The starting design was a 93-residue helical minibinder modelled against a bacterial transcriptional regulator of the AraC family.

Target sequence: MNVNQETLEKISTMSGTKLKNLFKEKYGQSITEYTQGKRMNVAETLLLNTKLPIKEIAQSVGYSSHSKFSIYYKRYKGKLPSEVRNLTCDHHNLNCDCSD

Starting binder sequence: MSEFEKYIEELNQLVEFIKKLFEELKKNGGGGDEELKEMIIAANVKFWAIMEKQASKLARALKKEESEEARKAFKASAKARREIDEIFKEFFQ

Backbone model:
């Protein structure tokens, strides 16, 4: 496997503390907050723009448990995945996989 | 090479990079190579950046439901994410 050499060289020369400091300066948040935010942003895009089952969306962003995903999604986005899906679903209870 | 094939290739290259670093970390007996750990974290950040950048295009293609290419990309990205998350569970909890 041939990873981009320029990327590898940048990563290999940067200390962990330096990386964290530069990251926080550039993005205004910790690496952990950033990655969790990205996970939930990808999930939200899929919830709003597809009819994929919530379980499949959860799995695609790294949750094996639909329930755990729903809890963390609500903590991060302020709404359950089912509530977000309802904003785009004409009939909430009709064959829609909106369960949390 | 299609847009979705390039997307999946980039993700899979990051998966293989992370696996290589994790194997190197295991060879050292888990002896606290902080730079190696930080490289794994940085690669994971890049993975999410790529995935988020492509999310709208992928979602749009998936909405049609007849796009075999988009379905393959969705499945491949989900598999790639799971492989990284399993490494992270084993290593970072």

The binder's second helix lay along the target, reaching from target Ser12 and Lys20 past Lys38 and Val42 to Thr50. Its third helix met target Arg39, Leu52 and Ser60, and its first touched the target's N-terminal end. All structures and outcomes described here were computed predictions, not laboratory measurements. Each trial replaced binder residues in the working design, the best one found up to that point.

## Trial 1: Leu62

Leu62 to Val shortened a second-helix side chain that rested against target Thr50. Computed binding went down sharply. Val62 held no steady contact and the binder shifted, suggesting that leucine's reach helped seat this end of the helix.

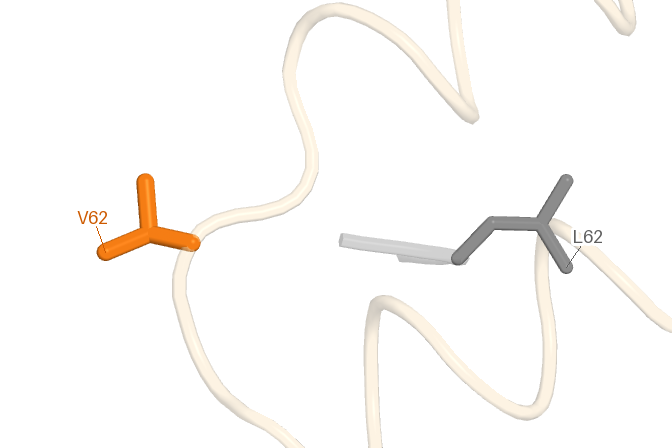
Leu62 to Val, with the old side chain gray and the new one orange; target residues, blue in other close-ups, are too distant to appear. Throughout, dashed lines are the polar contacts of just the one model drawn; the text counts only contacts that most of the models share.

## Trial 2: Glu35, Lys46, Leu62, Arg81

This trial combined Glu35 to Gln, Lys46 to Tyr, Leu62 to Val and Arg81 to Asp. The first three had grazed target Ser12 and touched target Thr7 and Thr50, respectively; third-helix Arg81 lay against target Val61, near Arg39. The calculation strongly disfavored the variant and could not place it reliably. Val62, harmful alone, may have contributed.

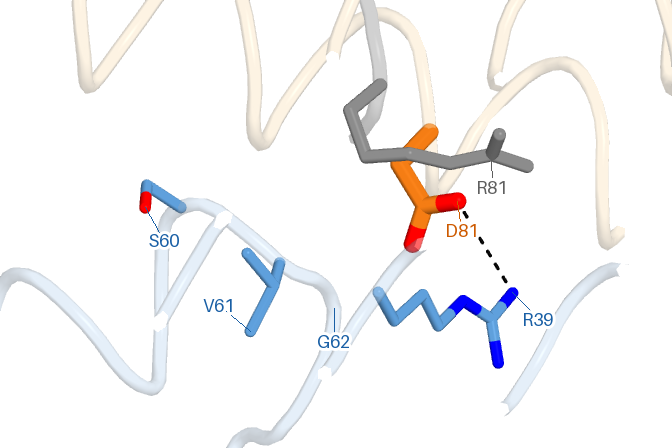
Arg81 to Asp, with target Arg39, Ser60 and Val61.

## Trial 3: Ala59

Ala59 to Val enlarged a second-helix residue that only brushed target Thr45, Leu46, Asn49 and Thr50. The variant was far inferior by the score. No dependable arrangement emerged, perhaps because a branched side chain crowded this close approach.

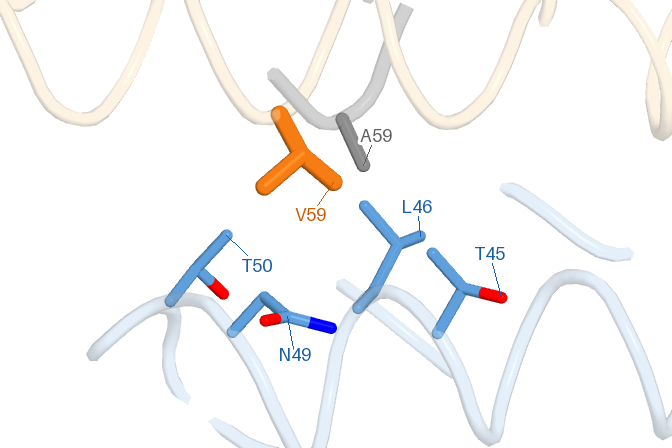
Ala59 to Val, with target Thr45, Leu46, Asn49 and Thr50.

## Trial 4: Trp48

Trp48 to Asp removed a large second-helix ring from target Thr35, Lys38, Arg39, Val42 and Val61. Computed binding went up, and the variant became the working design. Asp48 formed a salt bridge with target Arg39, while binder Glu34, Glu38 and Ala55 gained contacts. Charge pairing on this basic patch plausibly helped offset the lost packing.

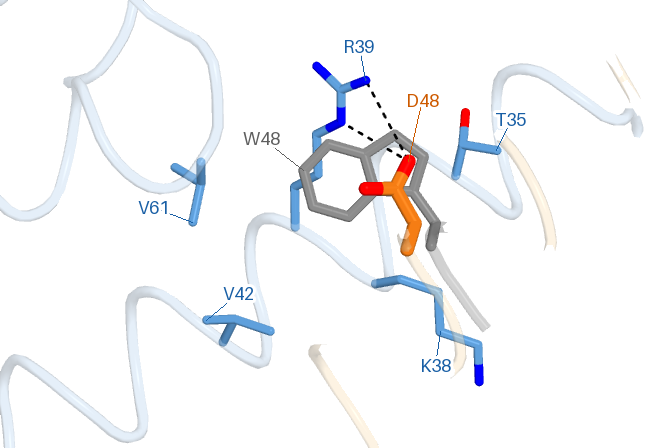
Trp48 to Asp, with target Thr35, Lys38, Arg39 and Val42.

## Trial 5: Gln13, Lys63, Ala78, Arg81

The replacements were Gln13 to Phe, Lys63 to Tyr, Ala78 to Leu and Arg81 to Lys. Gln13 had no steady partner, Lys63 skimmed target Asn49, Ala78 met target Ser60, and Arg81 met target Arg39 and Val61. The set underperformed badly in silico. Its placement was uncertain, leaving the cause unresolved.

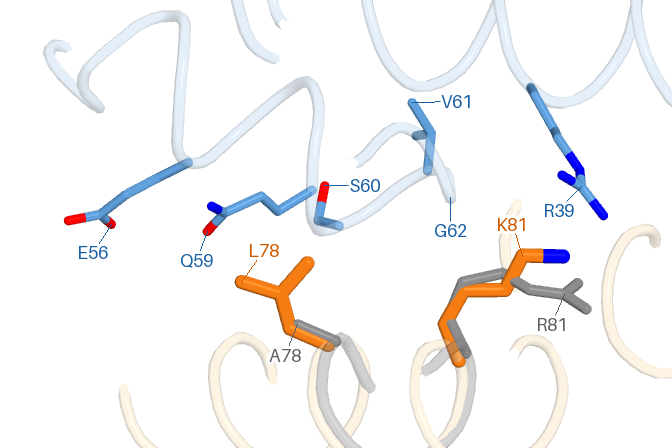
Arg81 to Lys and Ala78 to Leu, overlaid on the earlier pose near target Arg39, Ser60 and Val61.

## Trial 6: Arg81

Arg81 to Ile removed a positive side chain lying against target Val61 and the similarly charged target Arg39. The calculation disfavored it. Ile81 kept the Val61 contact, but binder Glu34 lost its hydrogen bond to target Gly16, and binder Leu62 left target Thr50. These losses may have outweighed any relief of repulsion.

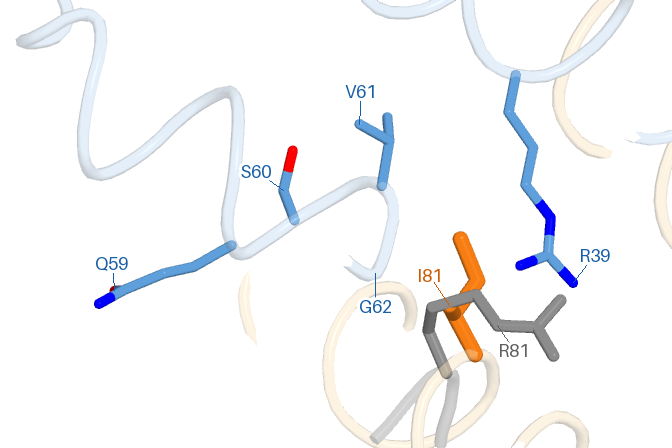
Arg81 to Ile, with target Arg39, Ser60 and Val61.

## Trial 7: Phe74

Phe74 to Leu replaced a third-helix ring nestled against target Leu52 and Ser60. Computed binding dropped steeply. Leu74 kept both partners and added target Glu56, so the contacts did not explain the drop; the broader ring may have filled the site better.

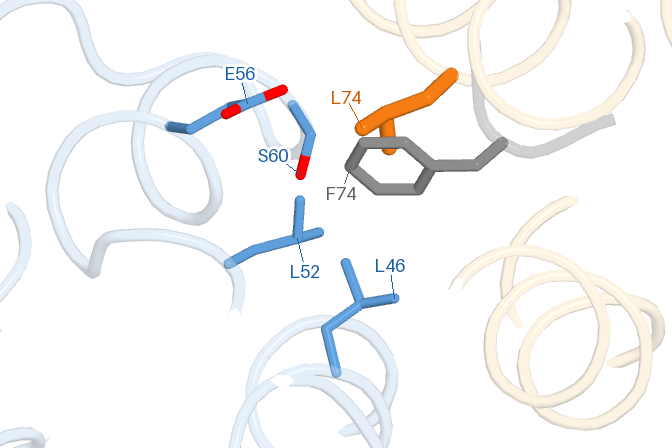
Phe74 to Leu, with target Leu46, Leu52, Glu56 and Ser60.

## Trial 8: Phe17, Ala42, Glu52, Arg81

Phe17 to Leu and Ala42 to Thr, at positions then lacking steady contacts, accompanied Glu52 to Val and Arg81 to Lys. Second-helix Glu52 had formed a salt bridge with target Lys38 and a hydrogen bond with target Asn41; Arg81 lay against target Arg39 and Val61. The combination was heavily disfavored by the calculation. It had no reliable pose, and losing Glu52's polar pairing was one possible cause.

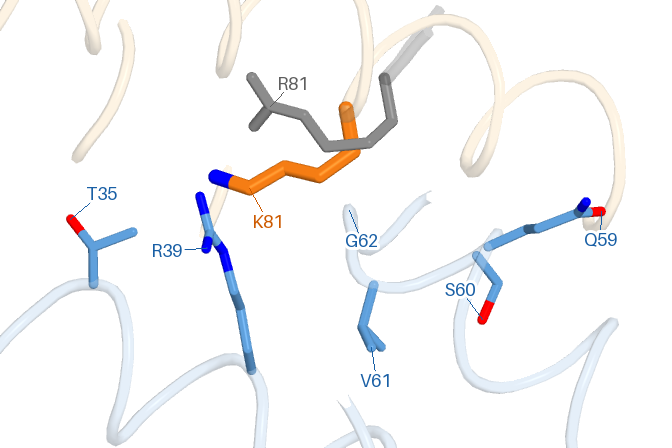
Arg81 to Lys, with target Arg39, Ser60 and Val61.

## Trial 9: Glu35, Glu52, Leu62, Phe74

Glu35 to Gln, Glu52 to Lys, Leu62 to Ile and Phe74 to Ala altered residues touching target Ser12, Lys38, Thr50 and Leu52, respectively. By the score, the result was much inferior. The binder found no convincing position. Repulsion from target Lys38 and loss of the ring were both plausible contributors.

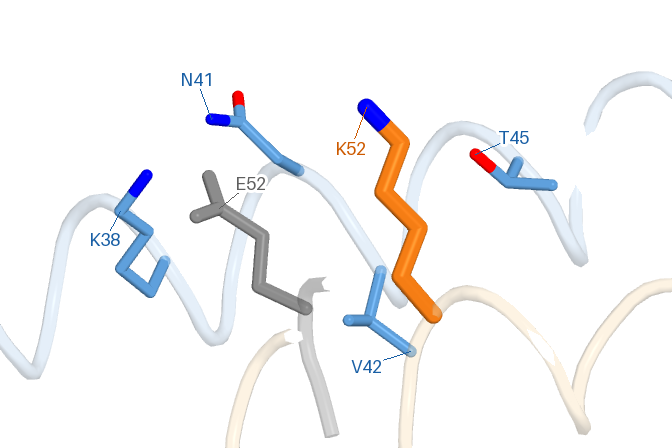
Glu52 to Lys, with target Lys38, Asn41, Val42 and Thr45.

## Trial 10: Glu35

Glu35 to Ser trimmed a second-helix residue resting on target Ser12. Computed binding was essentially unchanged, and the replacement was not kept. Ser35 only grazed that serine, suggesting that the contact mattered little.

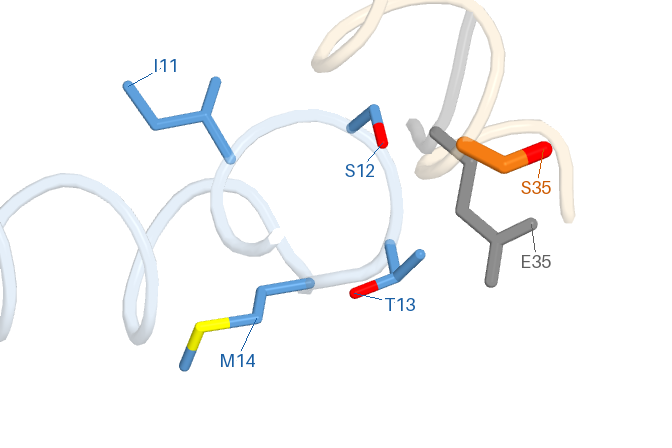
Glu35 to Ser, with target Ile11, Ser12, Thr13 and Met14.

## Trial 11: Lys37, Val45, Asp48, Asp85

This trial combined Lys37 to Leu, Val45 to Pro, Asp48 to Trp and Asp85 to Leu. Lys37 had no steady partner, Val45 touched target Tyr34, and both aspartates formed salt bridges with target Arg39. The variant outperformed the working design in silico and took its place.

In a shifted pose, Leu37 met target Lys18, Leu19 and Leu22, and Pro45 sat against target Phe23, Tyr27 and Tyr34. The restored Trp48 covered target Thr35, Lys38, Arg39 and Val42, while Leu85 lay along that arginine. Binder Ile40 and Ile41 also reached target Leu19. Broader nonpolar packing probably compensated for the lost salt bridges and proline's usual cost in a helix, though no single replacement could be credited.

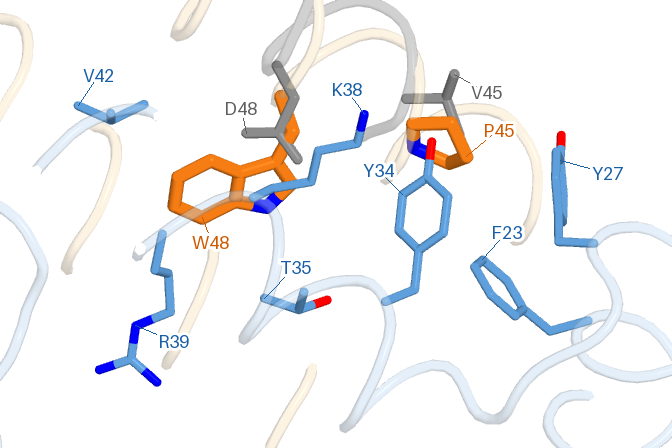
Asp48 to Trp and Val45 to Pro in the new pose, with target Phe23, Tyr27, Tyr34, Lys38 and Arg39.

## Trial 12: Phe92

Phe92 to Met changed a third-helix residue that contacted target Leu19, Lys20 and Ile31, with a backbone hydrogen bond to the lysine. Computed binding fell a long way. Met92 kept the two nonpolar partners but lost the lysine, and binder Asn44 and Glu52 lost hydrogen bonds. A rigid ring may have anchored this end better than a flexible chain.

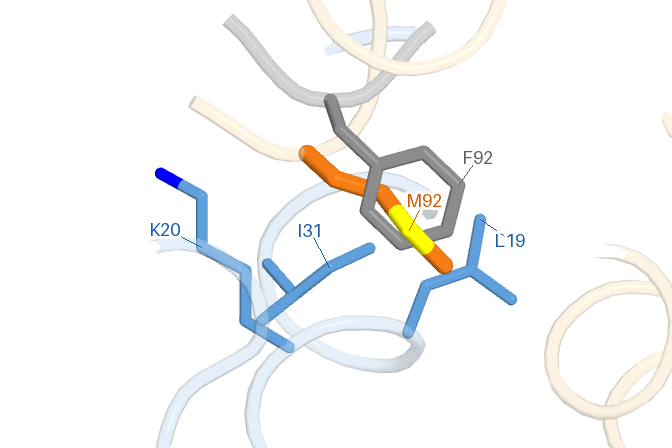
Phe92 to Met, with target Leu19, Lys20 and Ile31.

## Trial 13: Glu52, Leu85, Phe88, Phe92

Glu52 to Ala, Leu85 to Glu, Phe88 to Met and Phe92 to Ser changed partners of target Lys38, Arg39, Ile31 and Leu19, respectively. The calculation strongly disfavored them. The binder moved, and although Glu85 formed a salt bridge with target Arg39, the other three made little or no contact. The new charge pair apparently could not offset those losses.

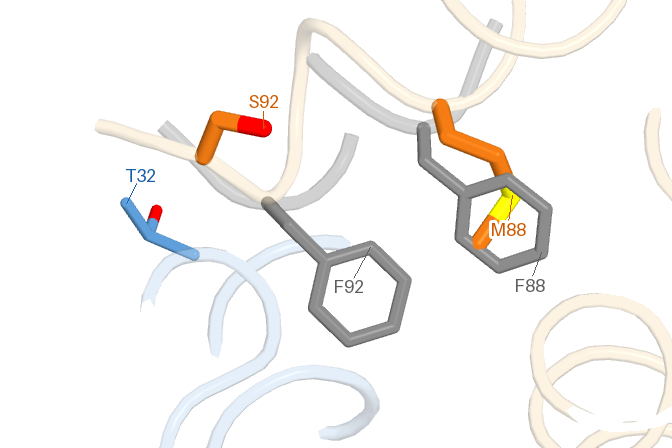
Phe92 to Ser and Phe88 to Met in the new pose, with target Thr32.

## Trial 14: Glu52, Ala55, Arg81, Phe92

The replacements were Glu52 to Pro, Ala55 to Tyr, Arg81 to Met and Phe92 to Ile. The old residues had engaged target Lys38, Thr45, the Ser60 backbone and Leu19, respectively. This variant greatly underperformed in silico. As the pose shifted, Tyr55 reached target Val42 and Leu46 and Met81 touched target Val61, but Pro52 had no steady partner and Ile92 lacked the Leu19 contact. Either loss, or helix strain from proline, could have contributed.

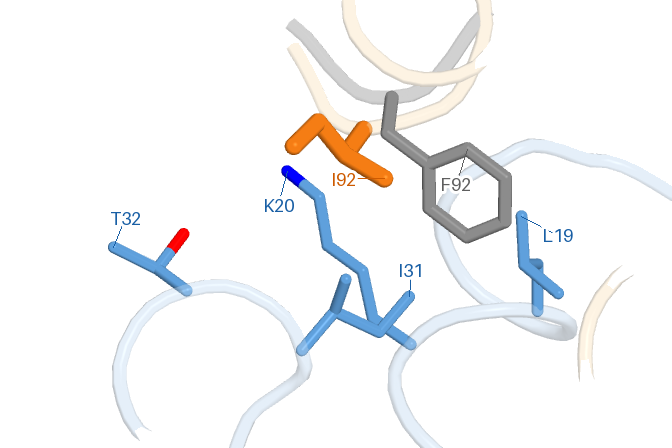
Phe92 to Ile in the new pose, with target Leu19, Lys20 and Ile31.

## Trial 15: Ile40, Ala59, Phe88, Phe92

Ile40 to Met, Ala59 to His, Phe88 to Met and Phe92 to Lys came together. Ile40 had touched target Leu19, Ala59 target Asn49, and both rings target Ile31. Computed binding went down greatly. No trustworthy pose emerged, consistent with the sensitivity of binder positions 59 and 92 to single replacements.

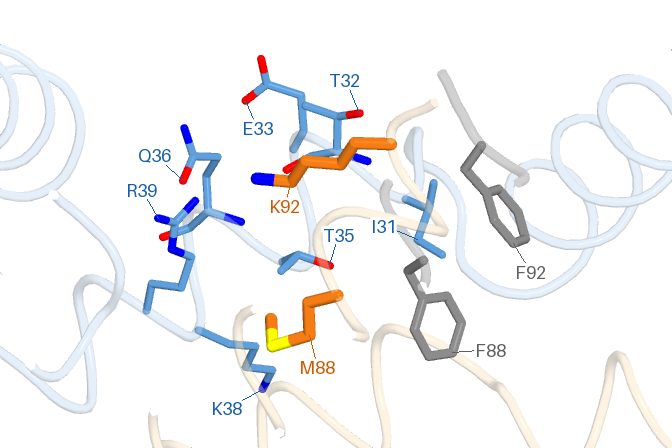
Phe92 to Lys and Phe88 to Met, overlaid on the earlier pose near target Ile31, Thr32 and Thr35.

## Trial 16: Ile40, Ala55, Ser56, Arg81

This trial joined Ile40 to Val, Ala55 to Met, Ser56 to Glu and Arg81 to Ile. Ile40 had contacted target Leu19, Ala55 and more faintly Ser56 met target Thr45, and Arg81 hydrogen-bonded to target Ser60. The variant was about level by the score and was not adopted. Val40 kept its partner, Met55 reached target Val42 and Leu46, and Ile81 met target Val61. New packing may have balanced losses at target Lys20, Asn41 and Asn49.

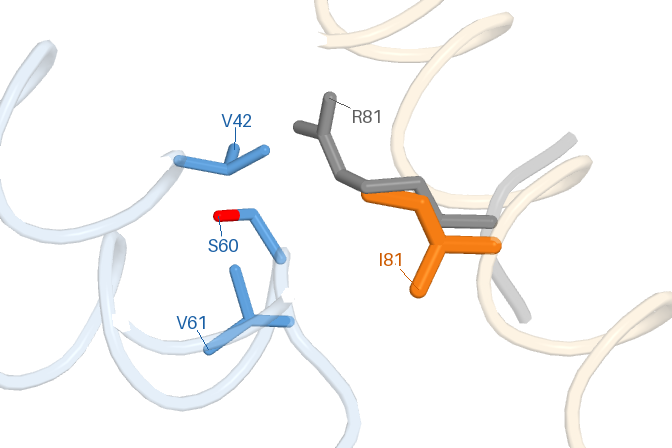
Arg81 to Ile, with target Val42, Ser60 and Val61.

## Trial 17: Leu37, Arg81, Phe88, Gln93

The replacements were Leu37 to Gln, Arg81 to His, Phe88 to Tyr and Gln93 to Glu. Leu37 had covered target Lys18, Leu19 and Leu22, Phe88 touched target Ile31, and Arg81 and Gln93 hydrogen-bonded to target Ser60 and Lys20. The result was far inferior by the score. Both hydrogen bonds disappeared and Gln37 lost target Lys18, although His81 met target Val61 and Tyr88 kept its partner. The lost bonds or added polarity on nonpolar surfaces may have been responsible.

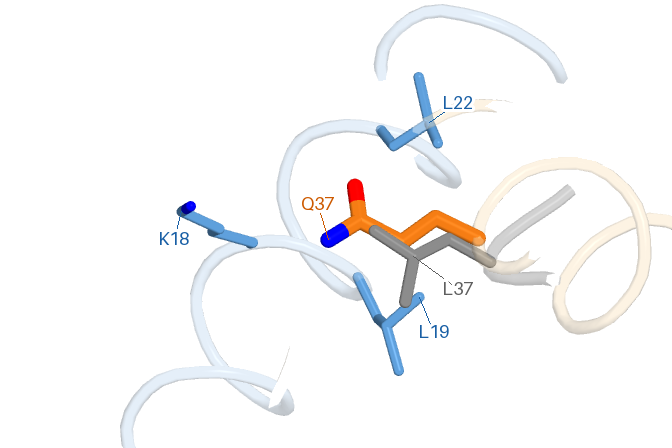
Leu37 to Gln, with target Lys18, Leu19 and Leu22.

## The resulting design and the target's preferences

The best design came from trial 11 and far outperformed the start in silico, with a confidently predicted interface. Because position 48 had returned to Trp, its net replacements were Lys37 to Leu, Val45 to Pro and Asp85 to Leu.

Final binder sequence: MSEFEKYIEELNQLVEFIKKLFEELKKNGGGGDEELLEMIIAANPKFWAIMEKQASKLARALKKEESEEARKAFKASAKARREILEIFKEFFQ

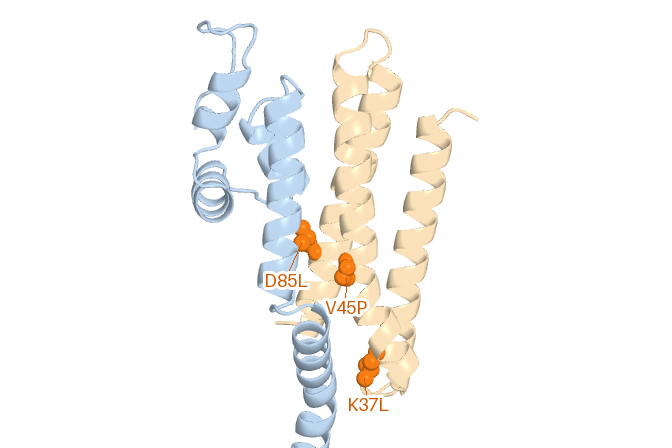
The final complex, with the target pale blue, the binder pale orange and side chains that differ from the start as orange spheres.

The predictions favored nonpolar coverage of target Leu19, Leu22, Phe23, Tyr27 and Tyr34 by binder Leu37, Ile40, Ile41 and Pro45. Target Arg39 accepted acidic partners at binder positions 48 and 85, but the best combination packed Trp and Leu against it. Single replacements supported aromatic rings at binder positions 74 and 92, leucine's reach at 62 and a small residue at 59. Binder Glu52 suited target Lys38 and Asn41, although it was never tested alone, while position 35 tolerated serine. The predictions argued against removing either ring, shortening Leu62 or enlarging Ala59, and showed no gain from removing Arg81's charge.